Student: The target is an FHA domain-containing protein from Bacillota.

Target sequence: MKYWEITHHMQTIRVENRWNSERLYVNGELQDERMGVRSESRLYGRIYNQNQEVEPIKVSIGTYVFRLHCLVFINDRLVFSSVEHS

Starting minibinder: DMYLRARMRSLKERLVERILEFLRLNGLDSEAYVRALEEIAASDDPEFVNNSLQAAAKKVVATYQAGGGGRELAEEVARLIEEHDRAYEALQ

Computed backbone of the complex, before any changes:
Amino acid sequence: MKYWEITHHMQTIRVENRWNSERLYVNGELQDERMGVRSESRLYGRIYNQNQEVEPIKVSIGTYVFRLHCLVFINDRLVFSSVEHS
Amino acid sequence: DMYLRARMRSLKERLVERILEFLRLNGLDSEAYVRALEEIAASDDPEFVNNSLQAAAKKVVATYQAGGGGRELAEEVARLIEEHDRAYEALQ
């Protein structure tokens, strides 16, 4: 199992890539799960901003030539990428 | 643990061979994919190997589920990746 964990405004976002499922957790609470063996998956959730307003989370999990990529967007802004420019 | 590391190496070698066989059977053995498999085979980094084999095995199974050939190869790859993942998690 591969996972990524980030902190956003003191909240924990955890993304898990399992063999036959992908999961998104916020502060330990499961927000989305995709079942099945997939090369590519998208997960959706919600998180609070600094003003205690709800903002959408979008997660993209995929592969490029057998390398796993995880991208996390909050309110359509990229806040985490597992991919570096090299 | 010597036994887990040796088992992981053996499983990696079998996985790389079977995955390459599957890709060739389905016409998916581009230079980039072949080099990626060679990189996996040459690596001693357990996290890199485990993550990369998972991605490659998922491509095999997803290709088969989409109508590709090689049922026995895809089933073997799925079985081997589960064994490899169990060994990797036990090593952690």

All structures and effects on binding here are a prediction model's estimates, presumably reasonable but not measured.

The first mutant changes the binder's S to D at position 52, where the serine grazes target F66. What happens?

Tutor: It is a poorer predicted binder, so the parent sequence stays. D52 forms a salt bridge with target R67, which leaves the decline unexplained.

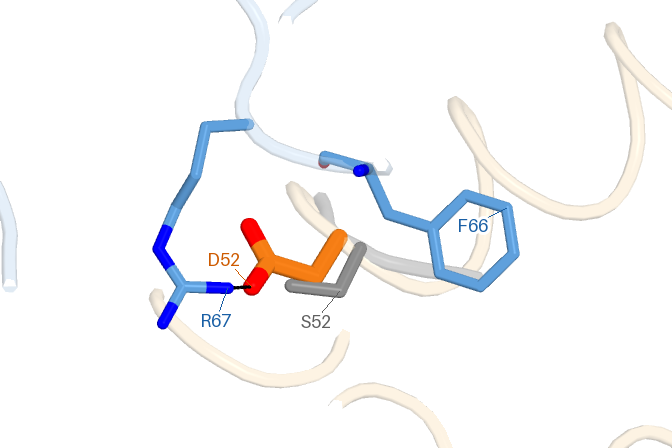
S to D at position 52 near target F66 and R67, with the old side chain gray, the new one orange and target residues blue. Each close-up shows one of several predicted models, with close polar atoms joined by dashes; only those that persist from model to model count as bonds in the text.

Student: What about E to L at position 47, N to I at 50 and E to D at 89? E47 has a salt bridge to target K2, and the others brush target M1.

Tutor: That gives a poorer predicted binder. L47 only skims target M1 and K2, while I50 and D89 make no lasting contact. Losing the charge pair may be the cost.

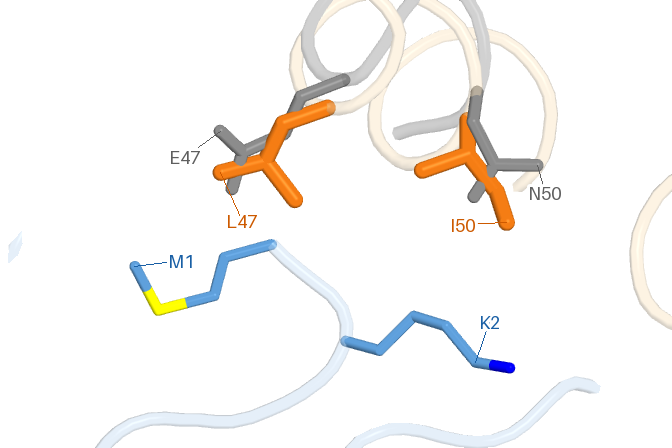
E to L at position 47 and N to I at 50, with target M1 and K2.

Student: And I to F at position 81, in helix 4, where isoleucine rests against target W19?

Tutor: This is a better predicted binder and becomes the parent sequence. F81 still meets W19, and its larger aromatic surface probably suits the indole. Binder Q54 also gains contact with W19 and a hydrogen bond to target N17, while binder N51 reaches target L68.

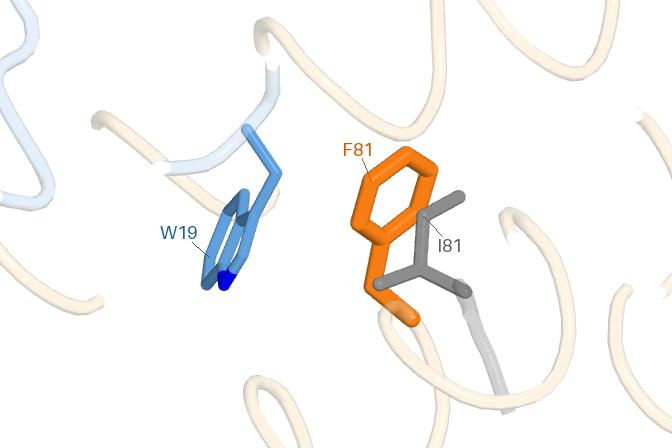
I to F at position 81, beside target W19.

Student: Suppose we change S to D at position 52, K to L at 59 and A to S at 78. S52 grazes target F66, K59 lies against it, and A78 sits on target W19.

Tutor: The mutant is a poorer predicted binder and is set aside. All three new side chains touch their partners only lightly, and binder Q54 loses its bond to target N17. Looser packing around both aromatic rings may be responsible.

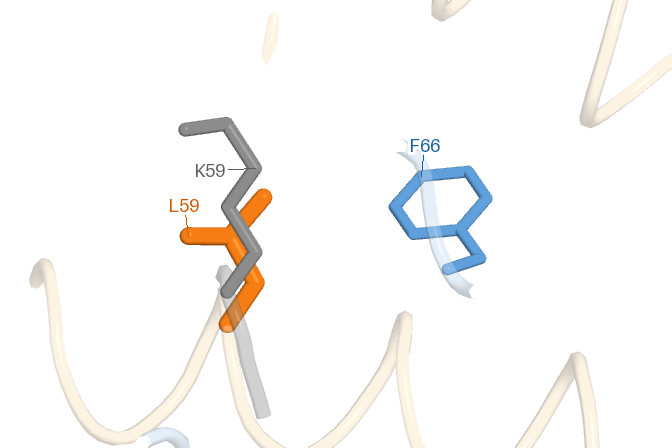
K to L at position 59, beside target F66.

Student: How about Q to L at position 54, A to L at 55 and A to M at 78? Q54 bonds to target N17, Q54 and A78 contact target W19, and A55 nestles against target T63, F66 and L68.

Tutor: A far poorer predicted binder results. L54 and M78 keep contact with W19, but leucine's side chain cannot hydrogen-bond to N17. L55 meets target F66, R67 and L68, while binder N51 loses its packing. The added bulk may shift helix 3.

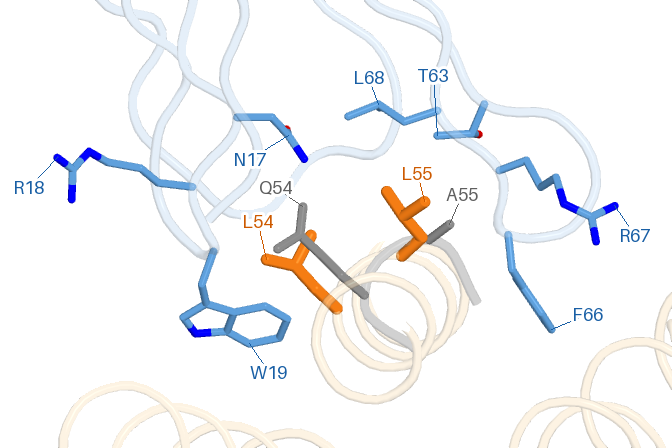
A to L at position 55 and Q to L at 54, with target N17, W19, F66 and their neighbors.

Student: Next come L to F at position 23, S to D at 52 and A to S at 55. L23 and S52 skim target F66, and A55 contacts target T63, F66 and L68.

Tutor: Together they make a better predicted binder, and all three carry forward. Each new side chain lies against F66. D52 also pairs with target R67, S55 hydrogen-bonds to the F66 backbone, and binder I40 joins the packing. A fuller pocket with polar anchors plausibly outweighs the contacts lost at binder N51 and Q54, though no single change can take the credit.

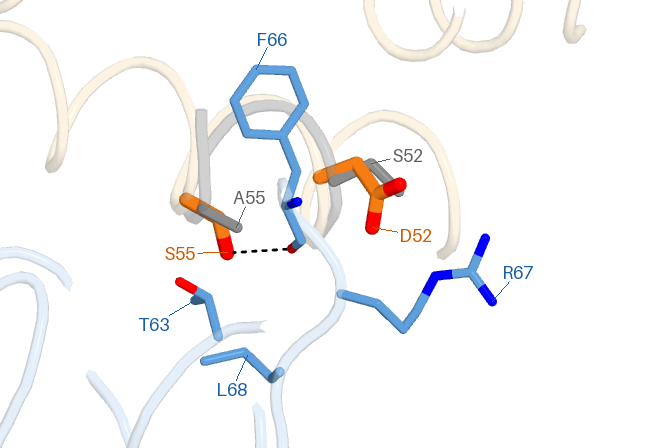
A to S at position 55 and S to D at 52, with target T63, F66, R67 and L68.

Student: What of A to W at position 56, K to Q at 58 and Q to W at 65? A56 contacts target F66, and Q65 brushes target V37. K58 has a salt bridge to target E22, hydrogen bonds to target N17 and the R18 and R38 backbones, and contact with target W19, V37 and R38.

Tutor: This one is a much poorer predicted binder. Q58 still makes hydrogen bonds but lacks the salt bridge, and W65 finds no steady partner. W56 touches F66 while binder F23 and L37 lose it, suggesting an overcrowded pocket.

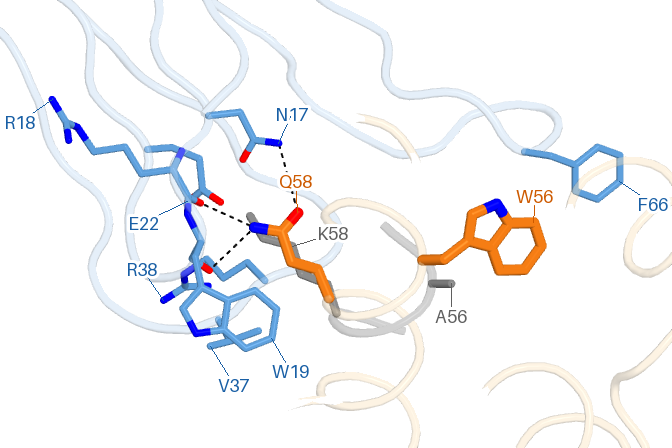
K to Q at position 58 and A to W at 56, with target residues including W19, E22 and F66.

Student: And R to K at position 5 with D to S at 52? R5 has no steady target contact, while D52 meets target F66 and pairs with target R67.

Tutor: The pair yields a poorer predicted binder. K5 stays out of contact, S52 loses the salt bridge, and binder I40 slips off F66. Position 52 seems the likelier cause.

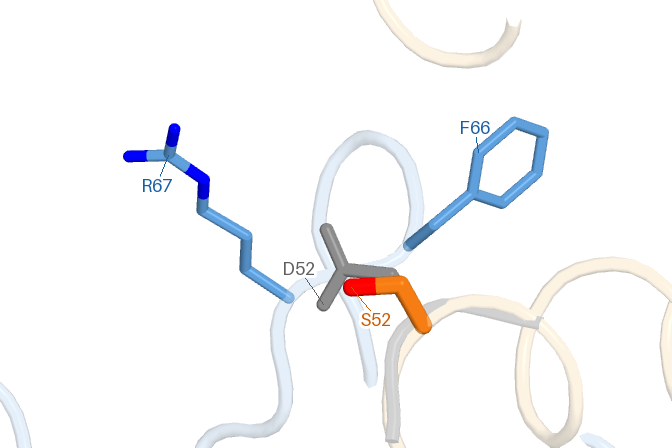
D to S at position 52, with target F66 and R67.

Student: What follows from F to Y at position 23 and A to L at 57? They sit against target F66 and W19, respectively.

Tutor: It is a far poorer predicted binder, with no reliable placement on the target, so there are no new contacts to read. Perhaps the hydroxyl suits the nonpolar pocket badly, or leucine needs more room than W19 leaves.

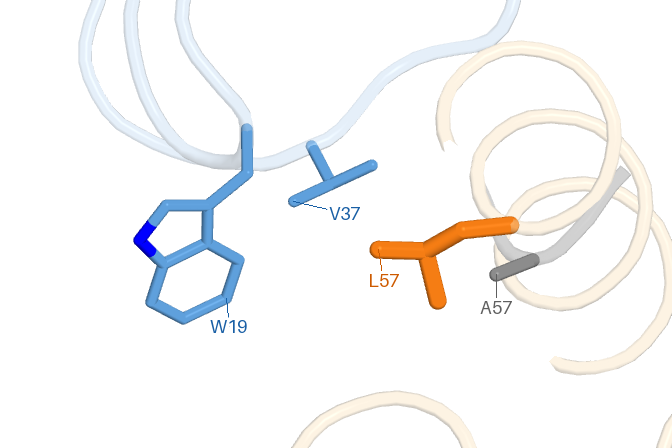
A to L at position 57, with target W19 and V37.

Student: Consider Q to R at position 65, where glutamine lightly touches target V37.

Tutor: Predicted binding is about unchanged, and the parent sequence stays. R65 hydrogen-bonds to the V37 backbone, but that may do little more than replace a bond to water.

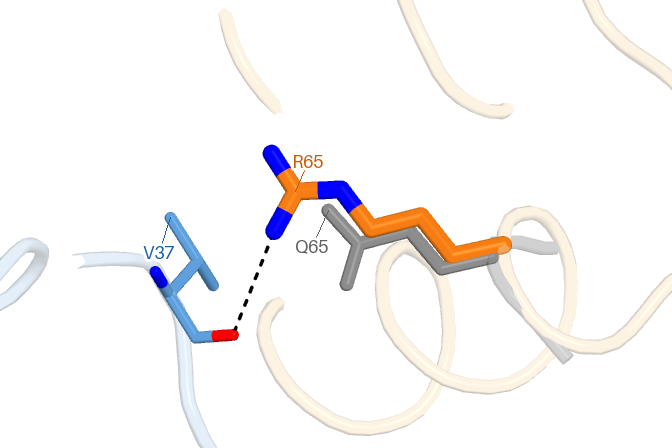
Q to R at position 65, beside target V37.

Student: How about N to F at position 50 and D to L at 85? Both graze target M1, and D85 also grazes target W19.

Tutor: We get a better predicted binder, which becomes the parent sequence. F50 only brushes M1 and L85 only brushes W19, so the contacts don't explain the gain. Leucine may favor the helix more than aspartate does, or removing a charge near the indole may help.

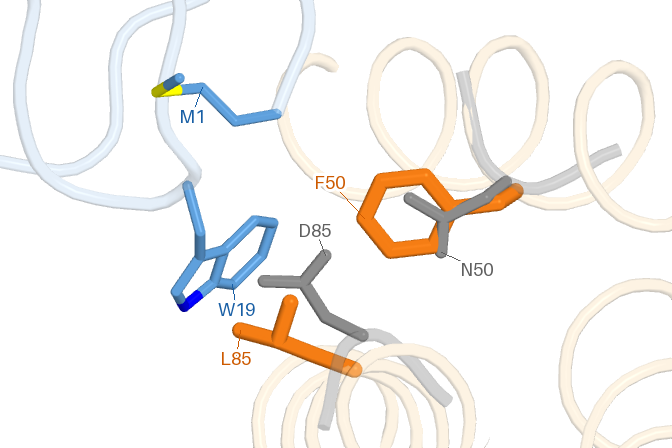
D to L at position 85 and N to F at 50, with target M1 and W19.

Student: Now take I to F at position 40, S to E at 55 and K to V at 58. I40 and S55 contact target F66, S55 bonds to its backbone, and K58 links target N17, R18 and E22.

Tutor: The result is a much poorer predicted binder whose position on the target is uncertain. Valine cannot supply lysine's polar bonds, and the two larger side chains may crowd F66.

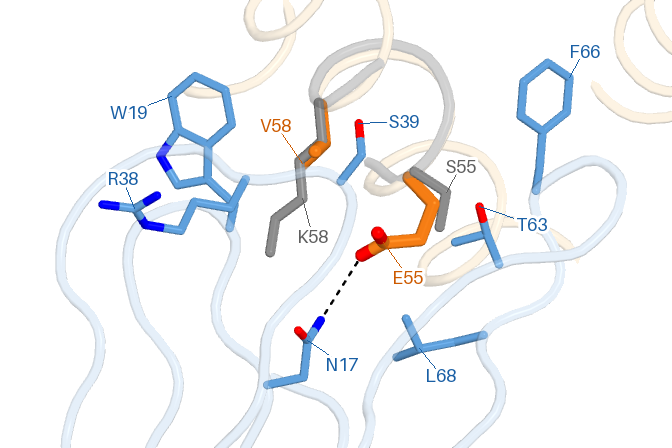
K to V at position 58 and S to E at 55, with target residues including N17, W19 and F66.

Student: What about N to Q at position 51 with D to S at 52? N51 skims target K2 and F66, and D52 has its salt bridge to target R67.

Tutor: That mutant is a poorer predicted binder. Q51 makes only glancing contacts with target M1, K2, F66 and L68, which apparently cannot make up for the lost salt bridge.

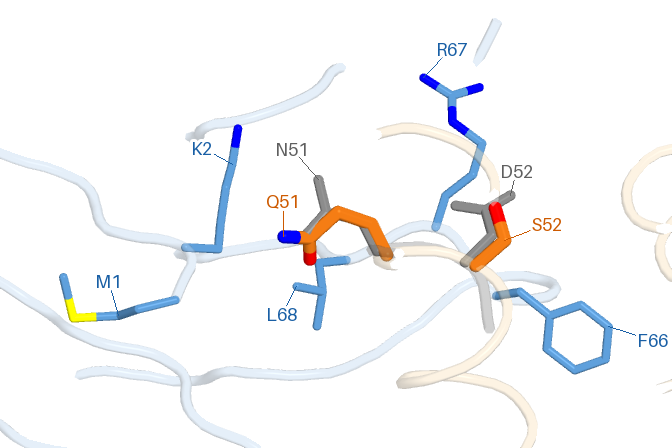
N to Q at position 51 and D to S at 52, with target M1, K2, F66, R67 and L68.

Student: And those same two changes plus A to L at position 41, where alanine has no steady target contact?

Tutor: Again it is a poorer predicted binder than the parent sequence. L41 doesn't engage the target either, and Q51 and S52 touch it only faintly, so nothing seems to replace the pairing with target R67.

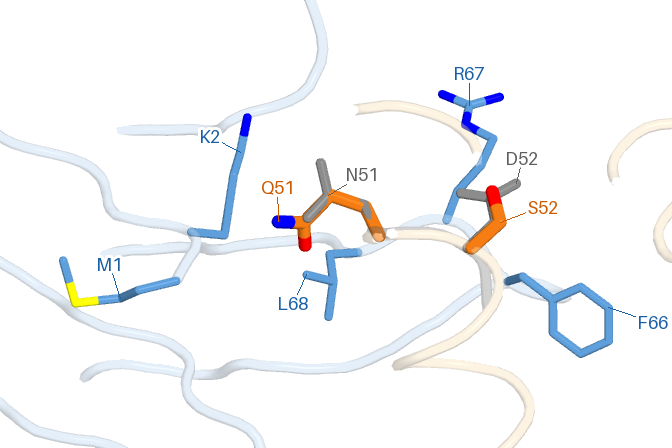
N to Q at position 51 and D to S at 52, near target K2, F66, R67 and their neighbors.

Student: What does S to I at position 55 do? The serine sits against target F66 and bonds to its backbone.

Tutor: It makes a poorer predicted binder. I55 contacts target T63, F66, R67 and L68 but gives up the hydrogen bond, and binder V61 leaves target W19. A small polar side chain seems to fit better here than broader nonpolar contact.

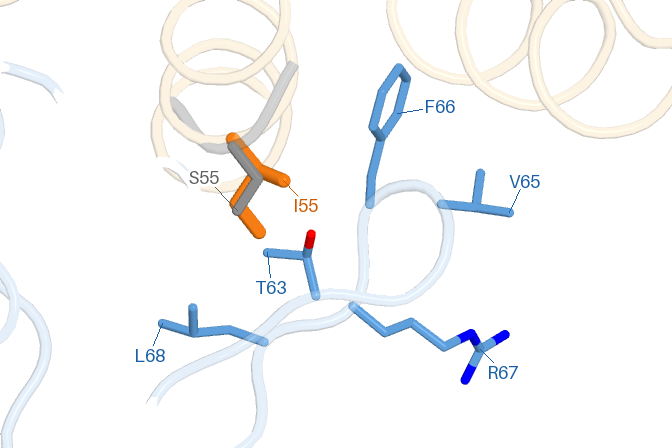
S to I at position 55, with target T63, V65, F66, R67 and L68.

Student: Suppose D to S at position 52 comes with T to I at 63. D52 contacts target F66 and R67, while the binder's T63 has no lasting target partner.

Tutor: A poorer predicted binder emerges. I63 finds no partner, S52 only grazes F66, and binder I40 and V61 lose target F66 and W19, respectively. The missing salt bridge probably contributes.

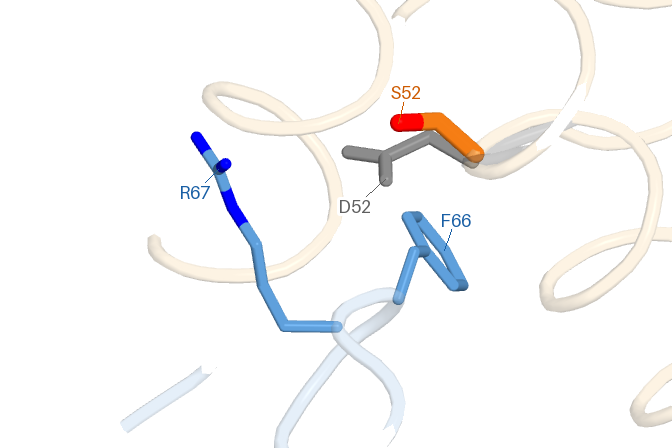
D to S at position 52, near target F66 and R67.

Student: How do F to V at position 23, L to A at 37 and L to V at 85 fare? F23 and L37 press against target F66, and L85 brushes target W19.

Tutor: They give a far poorer predicted binder. Both valines are out of steady contact, A37 hardly reaches F66, and binder S55 loses its backbone bond. Although binder I19 now meets F66, the smaller side chains probably leave the pocket too loose.

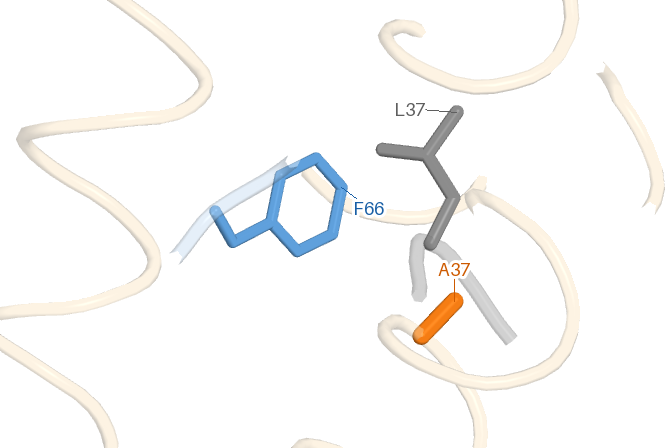
L to A at position 37, beside target F66.

Student: And D to S at position 52 alone, where aspartate meets target F66 and R67?

Tutor: By itself it produces a poorer predicted binder. S52 skims F66 and has no salt bridge. Aspartate is thus favored here, although it is disfavored in the starting design. Its value seems to depend on its surroundings, possibly binder F23 and S55.

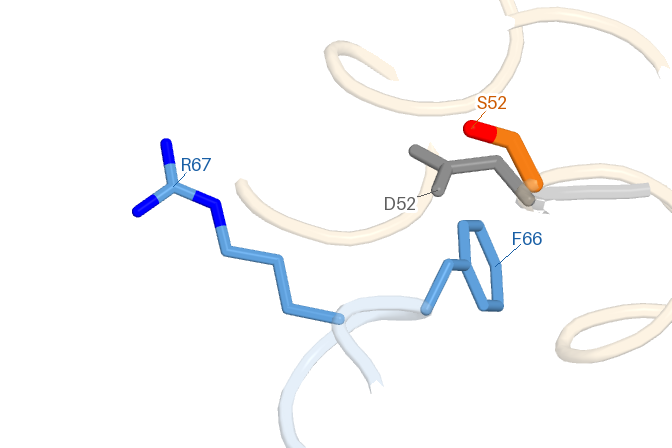
D to S at position 52, alongside target F66 and R67.

Student: What about A to L at position 32, Y to M at 33 and E to F at 82? A32 grazes target V65, Y33 covers target V65 and F66, and E82 contacts and hydrogen-bonds to target W19.

Tutor: This is a much poorer predicted binder. L32 only skims target Y64 and V65, M33 keeps F66 but loses V65, and F82 meets W19 without the hydrogen bond. Losing either the tyrosine ring or that bond could matter.

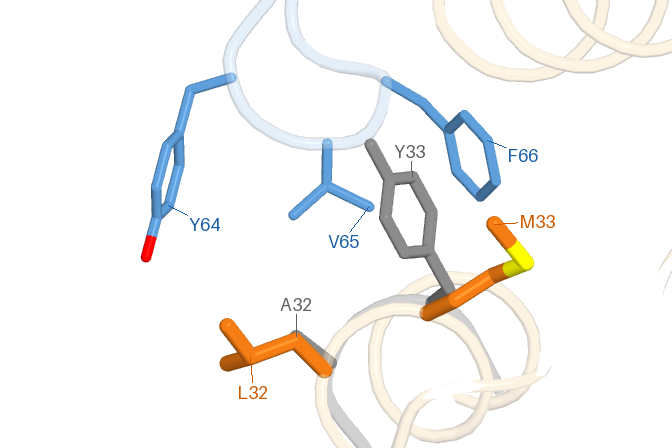
Y to M at position 33 and A to L at 32, with target Y64, V65 and F66.

Student: Which design comes out best overall?

Tutor: The one carrying F23, F50, D52, S55, F81 and L85, a far better predicted binder than the start, with a confidently modelled interface.

Final sequence: DMYLRARMRSLKERLVERILEFFRLNGLDSEAYVRALEEIAASDDPEFVFNDLQSAAKKVVATYQAGGGGRELAEEVARLFEEHLRAYEALQ

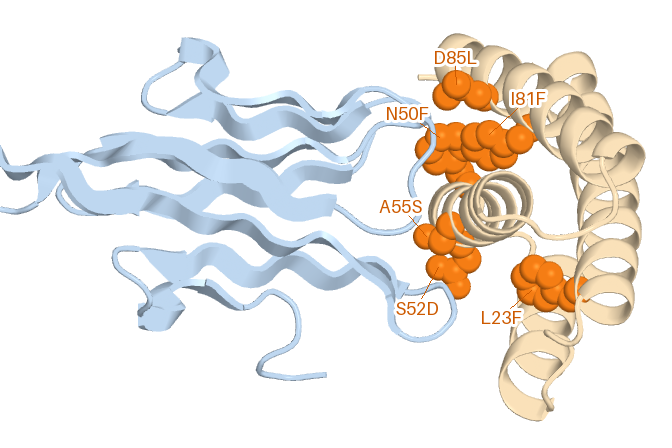
The final complex, with the target pale blue, the binder pale orange and side chains that differ from the start as orange spheres.

Student: So what does this target want from a binder?

Tutor: The predictions favor a close fit around target F66 and W19. For F66, that means a pocket of aromatic and aliphatic binder residues, F23, Y33, L37 and I40, with small A36 and A56. In that setting, binder S55 bonds to the target backbone and acidic D52 pairs with target R67.

Around W19, they favor the binder's aromatic F81, small A57 and nonpolar V61, with Q54 and E82 supplying hydrogen bonds. Nearby, the binder's long, positive K58 ties together target N17, R18 and E22.

They disfavor mutants that put bulk at binder positions 55 to 57, shrink the pocket walls, or remove the polar anchors, though most of those changes appear only in combination.